# Substitutions in a nanobody against an Imm33 domain protein

The target was an immunity protein Imm33 domain-containing protein from Actinomycetes.

Target sequence: MEFIPNAGACLATLNVINRTGVVRWMVRVPSQMPADNGWQIMSHLDTTEYLNDLANWQIVDFNDLCAIEPALIGIWDMPVGSDLQIVRDDRIRIFDTPTGREIPVEAWYVPPDKRA

Starting nanobody, numbered sequentially along the chain: QVQLVESGGGMVQPGGSLRLSCAASGFIFIIYSMSWVRRAPGKGPEWVSTITSFFGFTSYAESVEGRFTISRDNAKNTLYLQMNSLKPEDTALYYCAKHRHTYDPHDYDYWGQGTQVTVSS

Co-folded model of the target and the binder:
């Protein structure tokens, strides 16, 4: 279950980890420790009050979240400061929150074993 | 609307203590690093202390290390600065500052109005 070599760990809400909600909102911040890849993964159910309670977050392997939501593979190498949303209509689409522009599939990260 | 409101300043004699508070609203507090910055009379801004998002790692300016303690209560959207062993040179207007999500450790996008700390003998 390794989609991305050396992807490290990230923070995700319990609604994501327990599959109570679906992944909706992803923000990348500066890493605070070697294993931390800086991603923060939130669900469509997560209110402001829920998000501000540390008890609703856990440190998890990024590849484990990719198994829950494969679209996360595509955001892997997007830079610190990224603020992204997933939309699910006739297909999965990823949007830059500040501009509202879609991230084209051509810009999505592709794992090394899928390139050849 | 992002809002930061500092409180807890006042007059104190050298060697005294004060605890500053910053009430934050209008953003998801836990995902942002926060700082205290001070401005002494006639001087530019001086970084005092930072506490990171989530993990709460702390750092301090050399001039305050060992005397000041930064902390946060994410459930209450509040940032704190415990100031012990205060010196006259700590006299300043103290601001709560919210970080942007960038590599620049002093890239702030919002500041409070400040709370005055005066240390005089």

All structures and binding outcomes here were predicted by computer rather than measured.

## S53Y/H101F

In the starting nanobody, S53 in CDR2 hydrogen-bonded to target Q32, and H101 in CDR3 rested against target V29. The double mutant was predicted to be a far worse binder than the start. It could not be placed reliably on the target, though a bulky tyrosine may have crowded the serine's polar site.

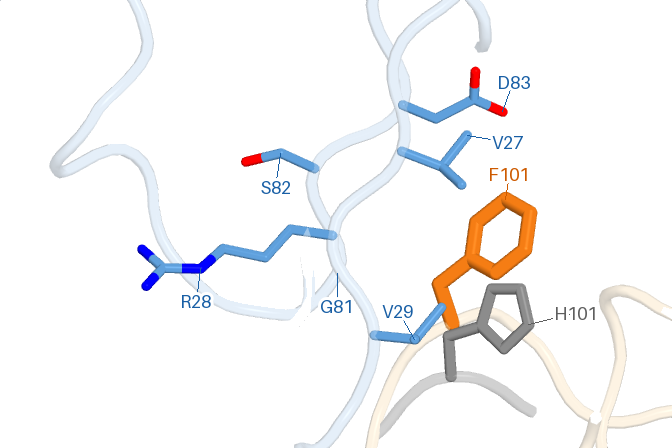
H101F is shown near target V27, V29 and G81, with the old side chain gray, the new one orange and target residues blue. The close-ups each come from a single predicted structure, whose polar contacts are dashed; the text goes by what most predictions agree on, which may be fewer bonds.

## S33D/F54L/H99N

Binder F54 in CDR2 lay against target L11, Q40 and W57, while binder S33 and H99 made no lasting contact. Predicted binding strength shrank, and the start remained the current lead. With the mutant's position uncertain, contacts could not show which substitution was responsible.

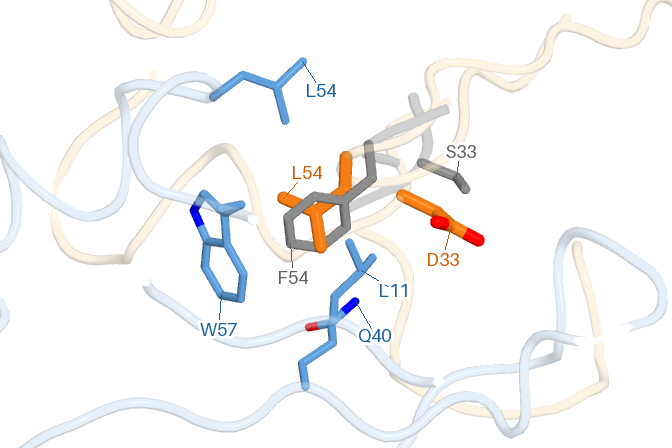
F54L and S33D are shown with target L11, Q40 and W57.

## F27E/F54N/H101I

Binder F27 in CDR1 had no steady partner, whereas F54 met target L11, Q40 and W57, and binder H101 met target V29. The modelled interface became far weaker. No dependable complex emerged, perhaps because asparagine was too polar for the leucine and tryptophan facing it.

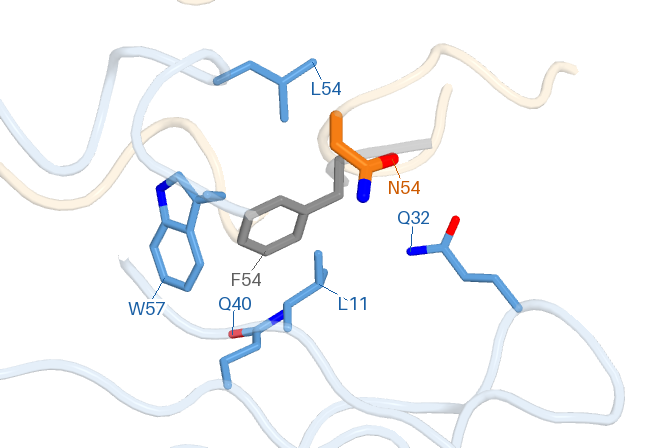
F54N is laid onto the earlier design's pose beside target L11, Q40 and W57.

## I31N/F55N

Binder I31 in CDR1 only grazed target V29 and Q40, but binder F55 in CDR2 nestled among target L11, Q32, M33 and I59. Relative to the current lead, predicted affinity decreased sharply. The binding geometry was unresolved, but two asparagines plausibly removed useful hydrophobic surface.

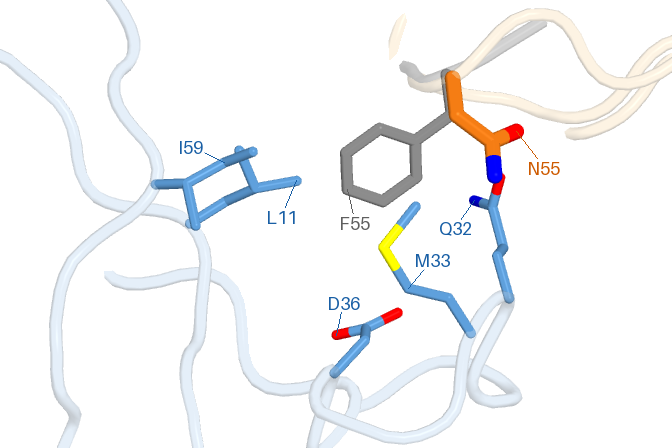
F55N is laid onto the earlier design's pose beside target L11, M33 and I59.

## I31Q/T102W

Both replaced residues made light contact, I31 with target V29 and Q40, and CDR3's T102 with target P30. Placed in the current lead, the pair shifted predicted binding very unfavorably. No trustworthy pose remained to distinguish added polarity from added bulk as the cause.

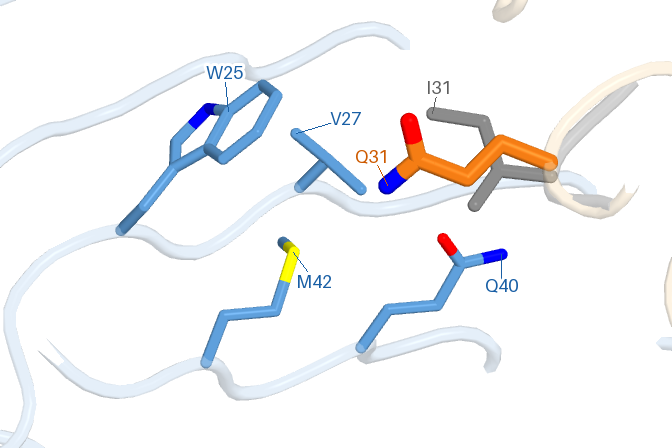
I31Q is shown with target W25, Q40 and M42.

## F54L/Y103E

Binder F54 contacted target L11, Q40 and W57, and Y103 in CDR3 leaned on target V80. This mutant was a better predicted binder and became the current lead. Both new side chains kept their predecessors' partners, and binder I31 gained packing against target W57. The smaller leucine may have let CDR1 settle closer, but F54L had also appeared in a losing mutant, so it could not take the credit alone.

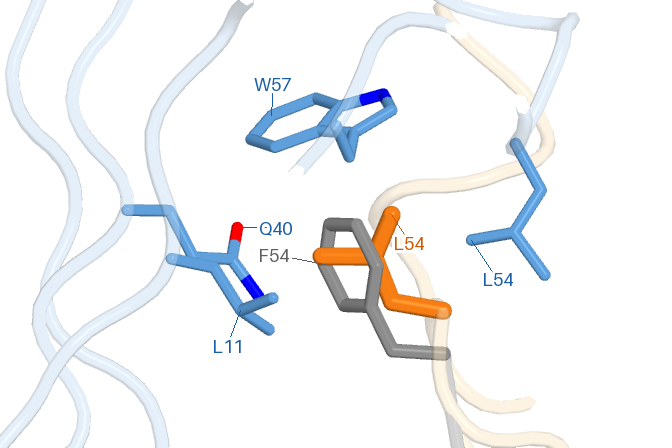
F54L is shown with target L11, Q40 and W57.

## I30H/F57Y

Binder I30 in CDR1 touched target N52 and L54 and made a backbone hydrogen bond to the former. F57 in CDR2 covered target Q32 and M33. Computed binding strength shrank greatly. The complex was poorly defined, possibly because both substitutions brought polar groups to sites of nonpolar packing.

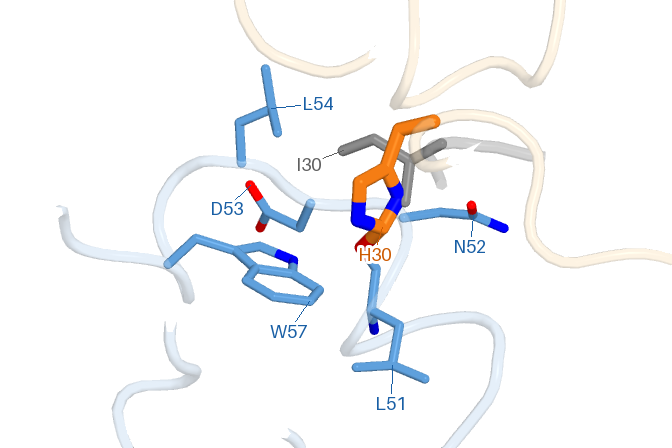
I30H is shown with target N52, L54 and W57.

## T52N/H101V

T52 in CDR2 touched and hydrogen-bonded to target Q32. Binder H101 now lay against target V27 and V29, its backbone hydrogen-bonded to that of target G81. Under these substitutions, the predicted interface became far weaker. No reliable pose was found, so disturbed bonding to target Q32 was only a possible explanation.

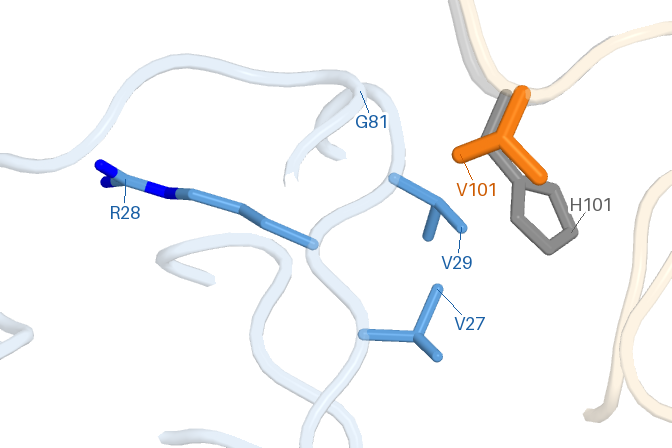
H101V is shown with target V27, V29 and G81.

## I30N/T102F

Binder I30 sat against target N52 and L54, while binder T102 brushed target P30 and V80. Expected affinity fell far below that of the current lead. The new contacts were uncertain, but asparagine would probably have covered the target leucine less well than isoleucine.

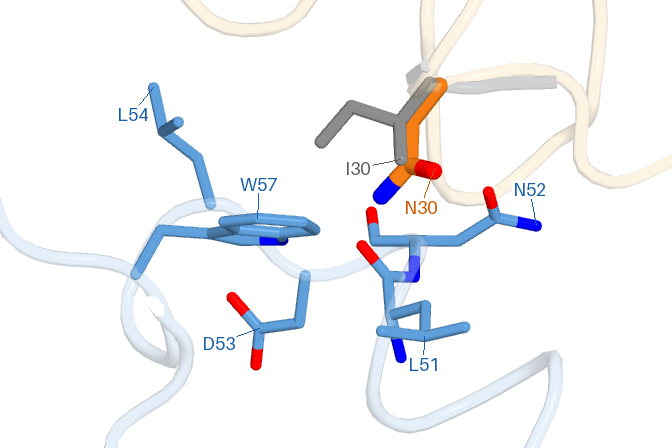
I30N is laid onto the earlier design's pose beside target N52 and L54.

## S53N/L54I

Binder S53 hydrogen-bonded to target Q32, and binder L54 contacted target L11, Q40 and W57. Together the substitutions shifted predicted binding unfavorably. The new asparagine bonded to target Q32 and Q40 but lacked the serine's backbone bond, while isoleucine kept the leucine's partners. The lost bond or isoleucine's different branching may have outweighed the added contact.

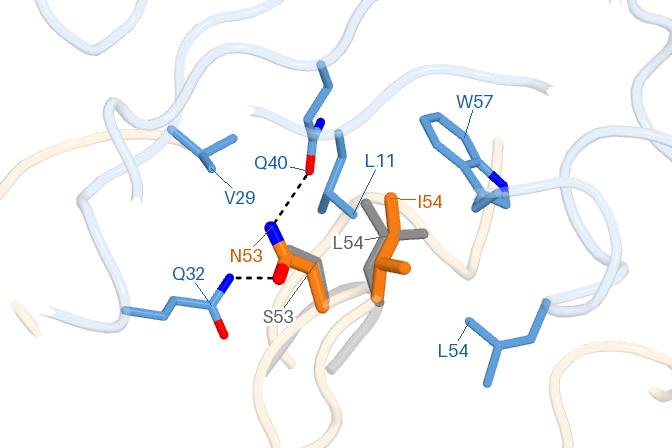
L54I and S53N are shown with target L11, Q32, Q40 and W57.

## I30V/S53Y

Binder I30 and S53 made backbone hydrogen bonds to target N52 and Q32, respectively. The mutant was predicted to bind far worse than the current lead. It had no well-defined placement. Both mutants carrying S53Y had fared badly, which cast suspicion on tyrosine's bulk without isolating it.

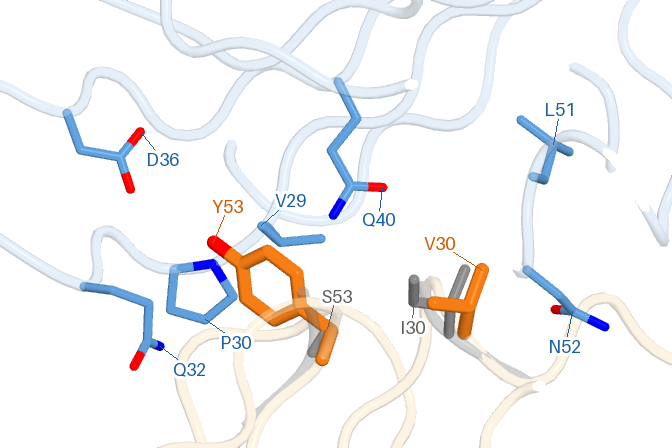
S53Y and I30V are shown with target Q32, Q40 and N52.

## T52V/L54R

Binder T52 hydrogen-bonded to target Q32, and binder L54 faced target L11, Q40 and W57. Modelled binding strength dropped steeply. Although the pose was unreliable, chemistry suggested two costs: valine lacked threonine's hydroxyl, and arginine brought a charge to a largely hydrophobic patch.

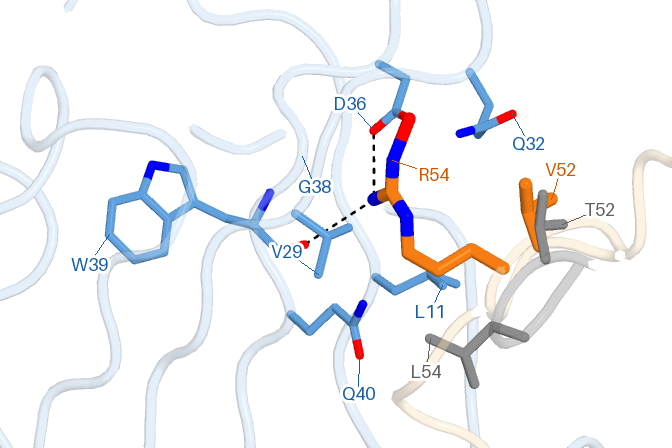
L54R and T52V are shown with target L11, Q32 and Q40.

## S53D/L54Y

These substitutions replaced the serine bonded to target Q32 and the leucine beside target L11, Q40 and W57. The computed interface became much weaker. No convincing complex was obtained. Aspartate's charge or tyrosine's length and hydroxyl may have fitted poorly there.

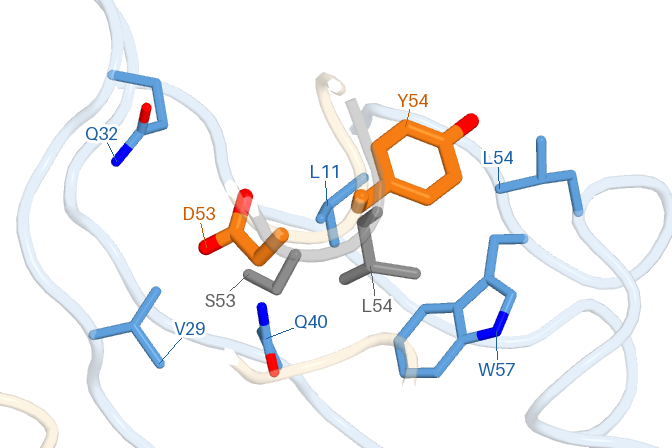
L54Y and S53D are shown with target L11, Q32, Q40 and W57.

## F57V/T102S

Binder F57 lay over target Q32 and M33, and binder T102 skimmed target P30 and V80. Predicted affinity decreased, so F54L/Y103E stayed the current lead. Valine lost target M33 and only grazed Q32, whereas serine kept the light contacts. Binder I28 also lost its packing against target T48, and binder H101 its bond to target G81. Valine was probably too short to replace the ring.

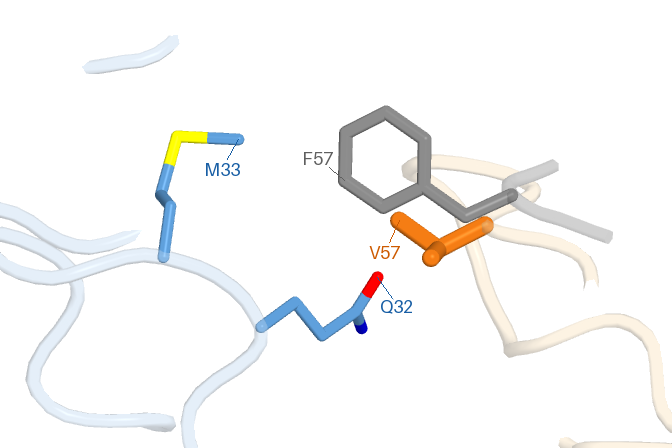
F57V is shown with target Q32 and M33.

## H99N/H101P/T102S

All three substitutions lay in CDR3. Binder H99 had no steady contact, H101 met target V27, V29 and G81, and binder T102 brushed target P30 and V80. The trio shifted predicted binding very favorably and was carried forward, with F54L/Y103E, as the current lead.

Proline kept the contact with target V29 but lost V27 and the backbone bond to G81. The other two positions showed no change in contacts. The gains appeared in CDR1, where I31 made a backbone hydrogen bond to target Q40 and packed against target M42. Proline may have stiffened CDR3 and helped reseat the nanobody, although no substitution was tested alone.

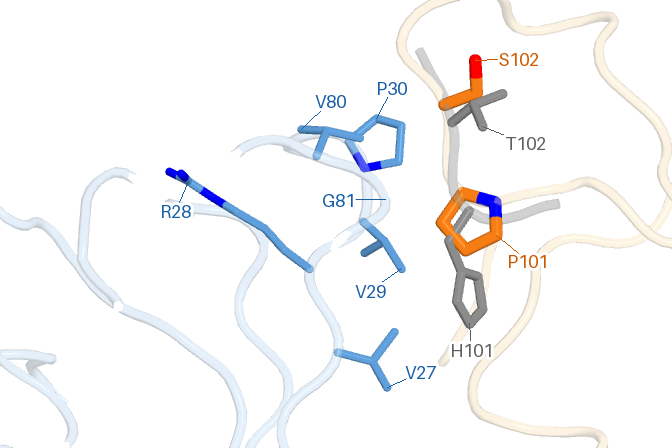
H101P and T102S are shown with target V29, P30, V80 and G81.

## L54Y/F55W/S102M

Binder L54 and F55 shared target L11 and reached target W57 and I59, respectively, while binder S102 grazed target P30 and V80. The mutant was a far worse predicted binder than the current lead. Its placement was uncertain, but enlarging two adjacent CDR2 residues may have overfilled their site.

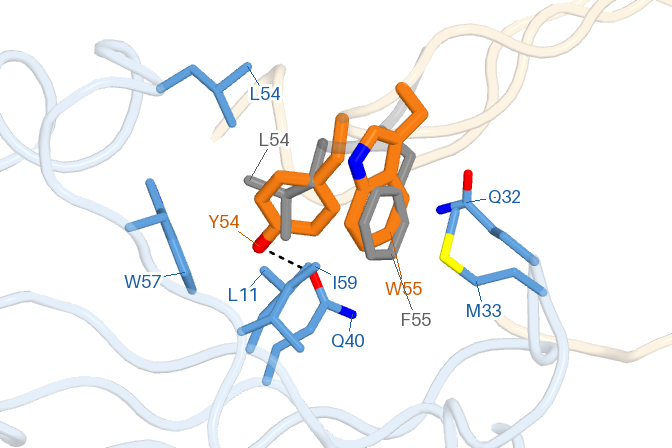
F55W and L54Y are shown with target L11, M33, W57 and I59.

## I28G/F55M/S102E

I28 in CDR1 rested on target W25, T48 and L51. Binder F55 met target L11, Q32, M33 and I59, and binder S102 lightly touched target P30 and V80. Expected binding strength shrank severely. No clear pose emerged. Removing a hydrophobic side chain, losing a rigid ring and adding a charge could each have contributed.

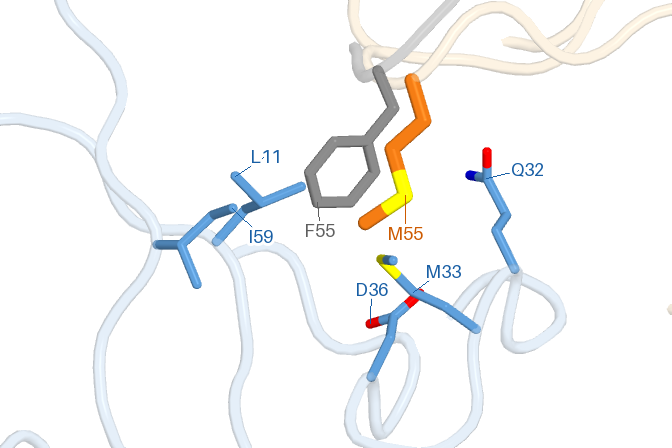
F55M is shown with target L11, Q32, M33 and I59.

## L54F/S102T/E103N

Two substitutions restored starting residues, replacing binder L54 at target L11, Q40 and W57, and binder S102 near target P30. The third replaced E103, which leaned on target V80. The predicted interface became weaker.

Phenylalanine additionally reached target L54, and binder P101 gained packing and a backbone bond with target G81. However, the new asparagine only brushed the target, binder I31 and S53 lost their bonds to target Q40, and I31 left target M42. This suggested that contact around target Q40 was worth more than contact at G81.

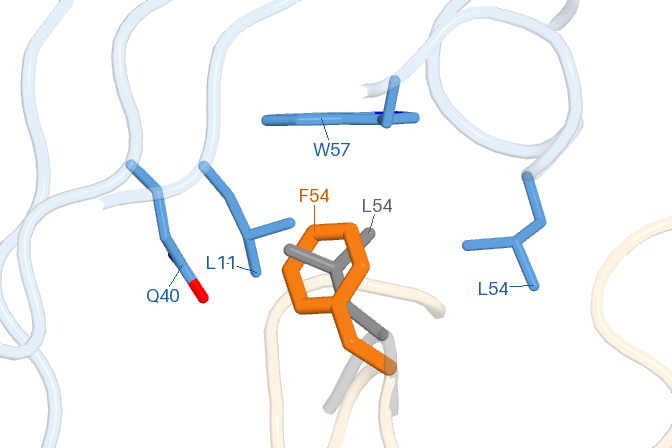
L54F is shown with target L11, Q40, L54 and W57.

## I28L/S53A

Binder I28 touched target W25, T48 and L51, and binder S53 hydrogen-bonded to target Q32 and Q40. Against the current lead, predicted affinity decreased greatly. Leucine no longer reached target T48, and alanine kept only the backbone bond to target Q32. Binder I30 lost its bond to target N52, and binder I31 exchanged packing on target M42 for Q40. The L54 residues of the two chains came into contact, which apparently could not offset the lost hydrogen bonds.

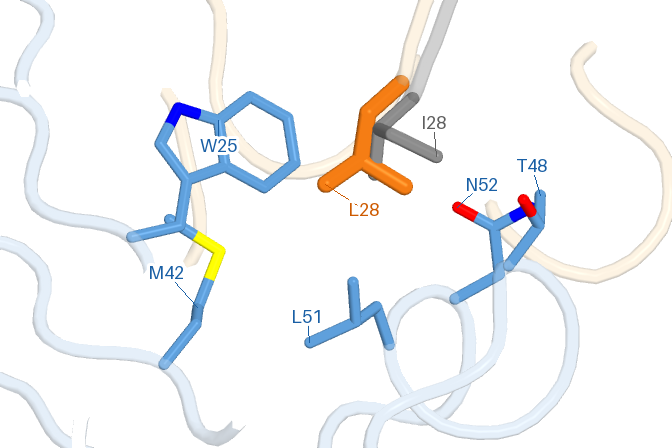
I28L is shown with target W25, T48 and L51.

## The final design and what the target favored

The best design carried F54L/H99N/H101P/T102S/Y103E. It was predicted to bind far better than the start, with moderate confidence in its modelled interface.

Final sequence: QVQLVESGGGMVQPGGSLRLSCAASGFIFIIYSMSWVRRAPGKGPEWVSTITSLFGFTSYAESVEGRFTISRDNAKNTLYLQMNSLKPEDTALYYCAKNRPSEDPHDYDYWGQGTQVTVSS

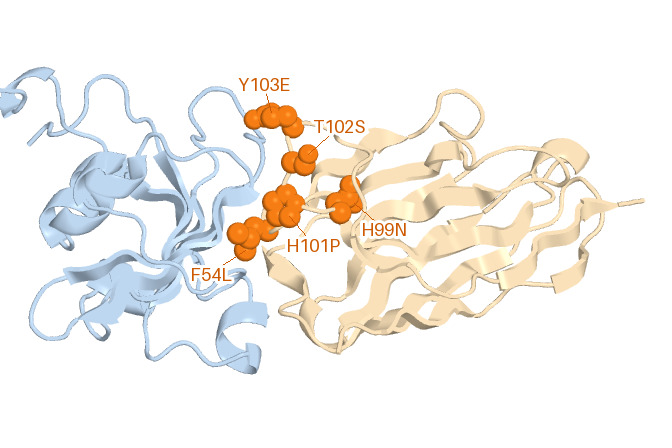
The whole final complex is shown with the target pale blue, the binder pale orange and side chains that differ from the start as orange spheres.

Because every mutant combined substitutions, the preferences of single positions remained inferences. In CDR2, the predictions favored small hydroxyl-bearing residues, T52 and S53, for hydrogen bonding at target Q32 and Q40. Beside them they favored hydrophobic side chains: leucine at 54 against target L11 and W57, and phenylalanines at 55 and 57 around target M33.

In CDR1, they favored isoleucines at 28, 30 and 31, which together covered target W25, M42, L51, L54 and W57. Binder I30 and framework N77 added hydrogen bonds to target N52. CDR3 touched the target more lightly and did best with N99, P101, S102 and E103, its proline on target V29 and its glutamate on target V80.

The predictions disfavored mutants that put polar or charged groups at the hydrophobic CDR1 and CDR2 sites, replaced binder T52 or S53, shortened F57, or placed large residues at binder position 102. Even conservative exchanges between leucine and isoleucine appeared in losing mutants, so side-chain shape probably mattered as well as hydrophobicity.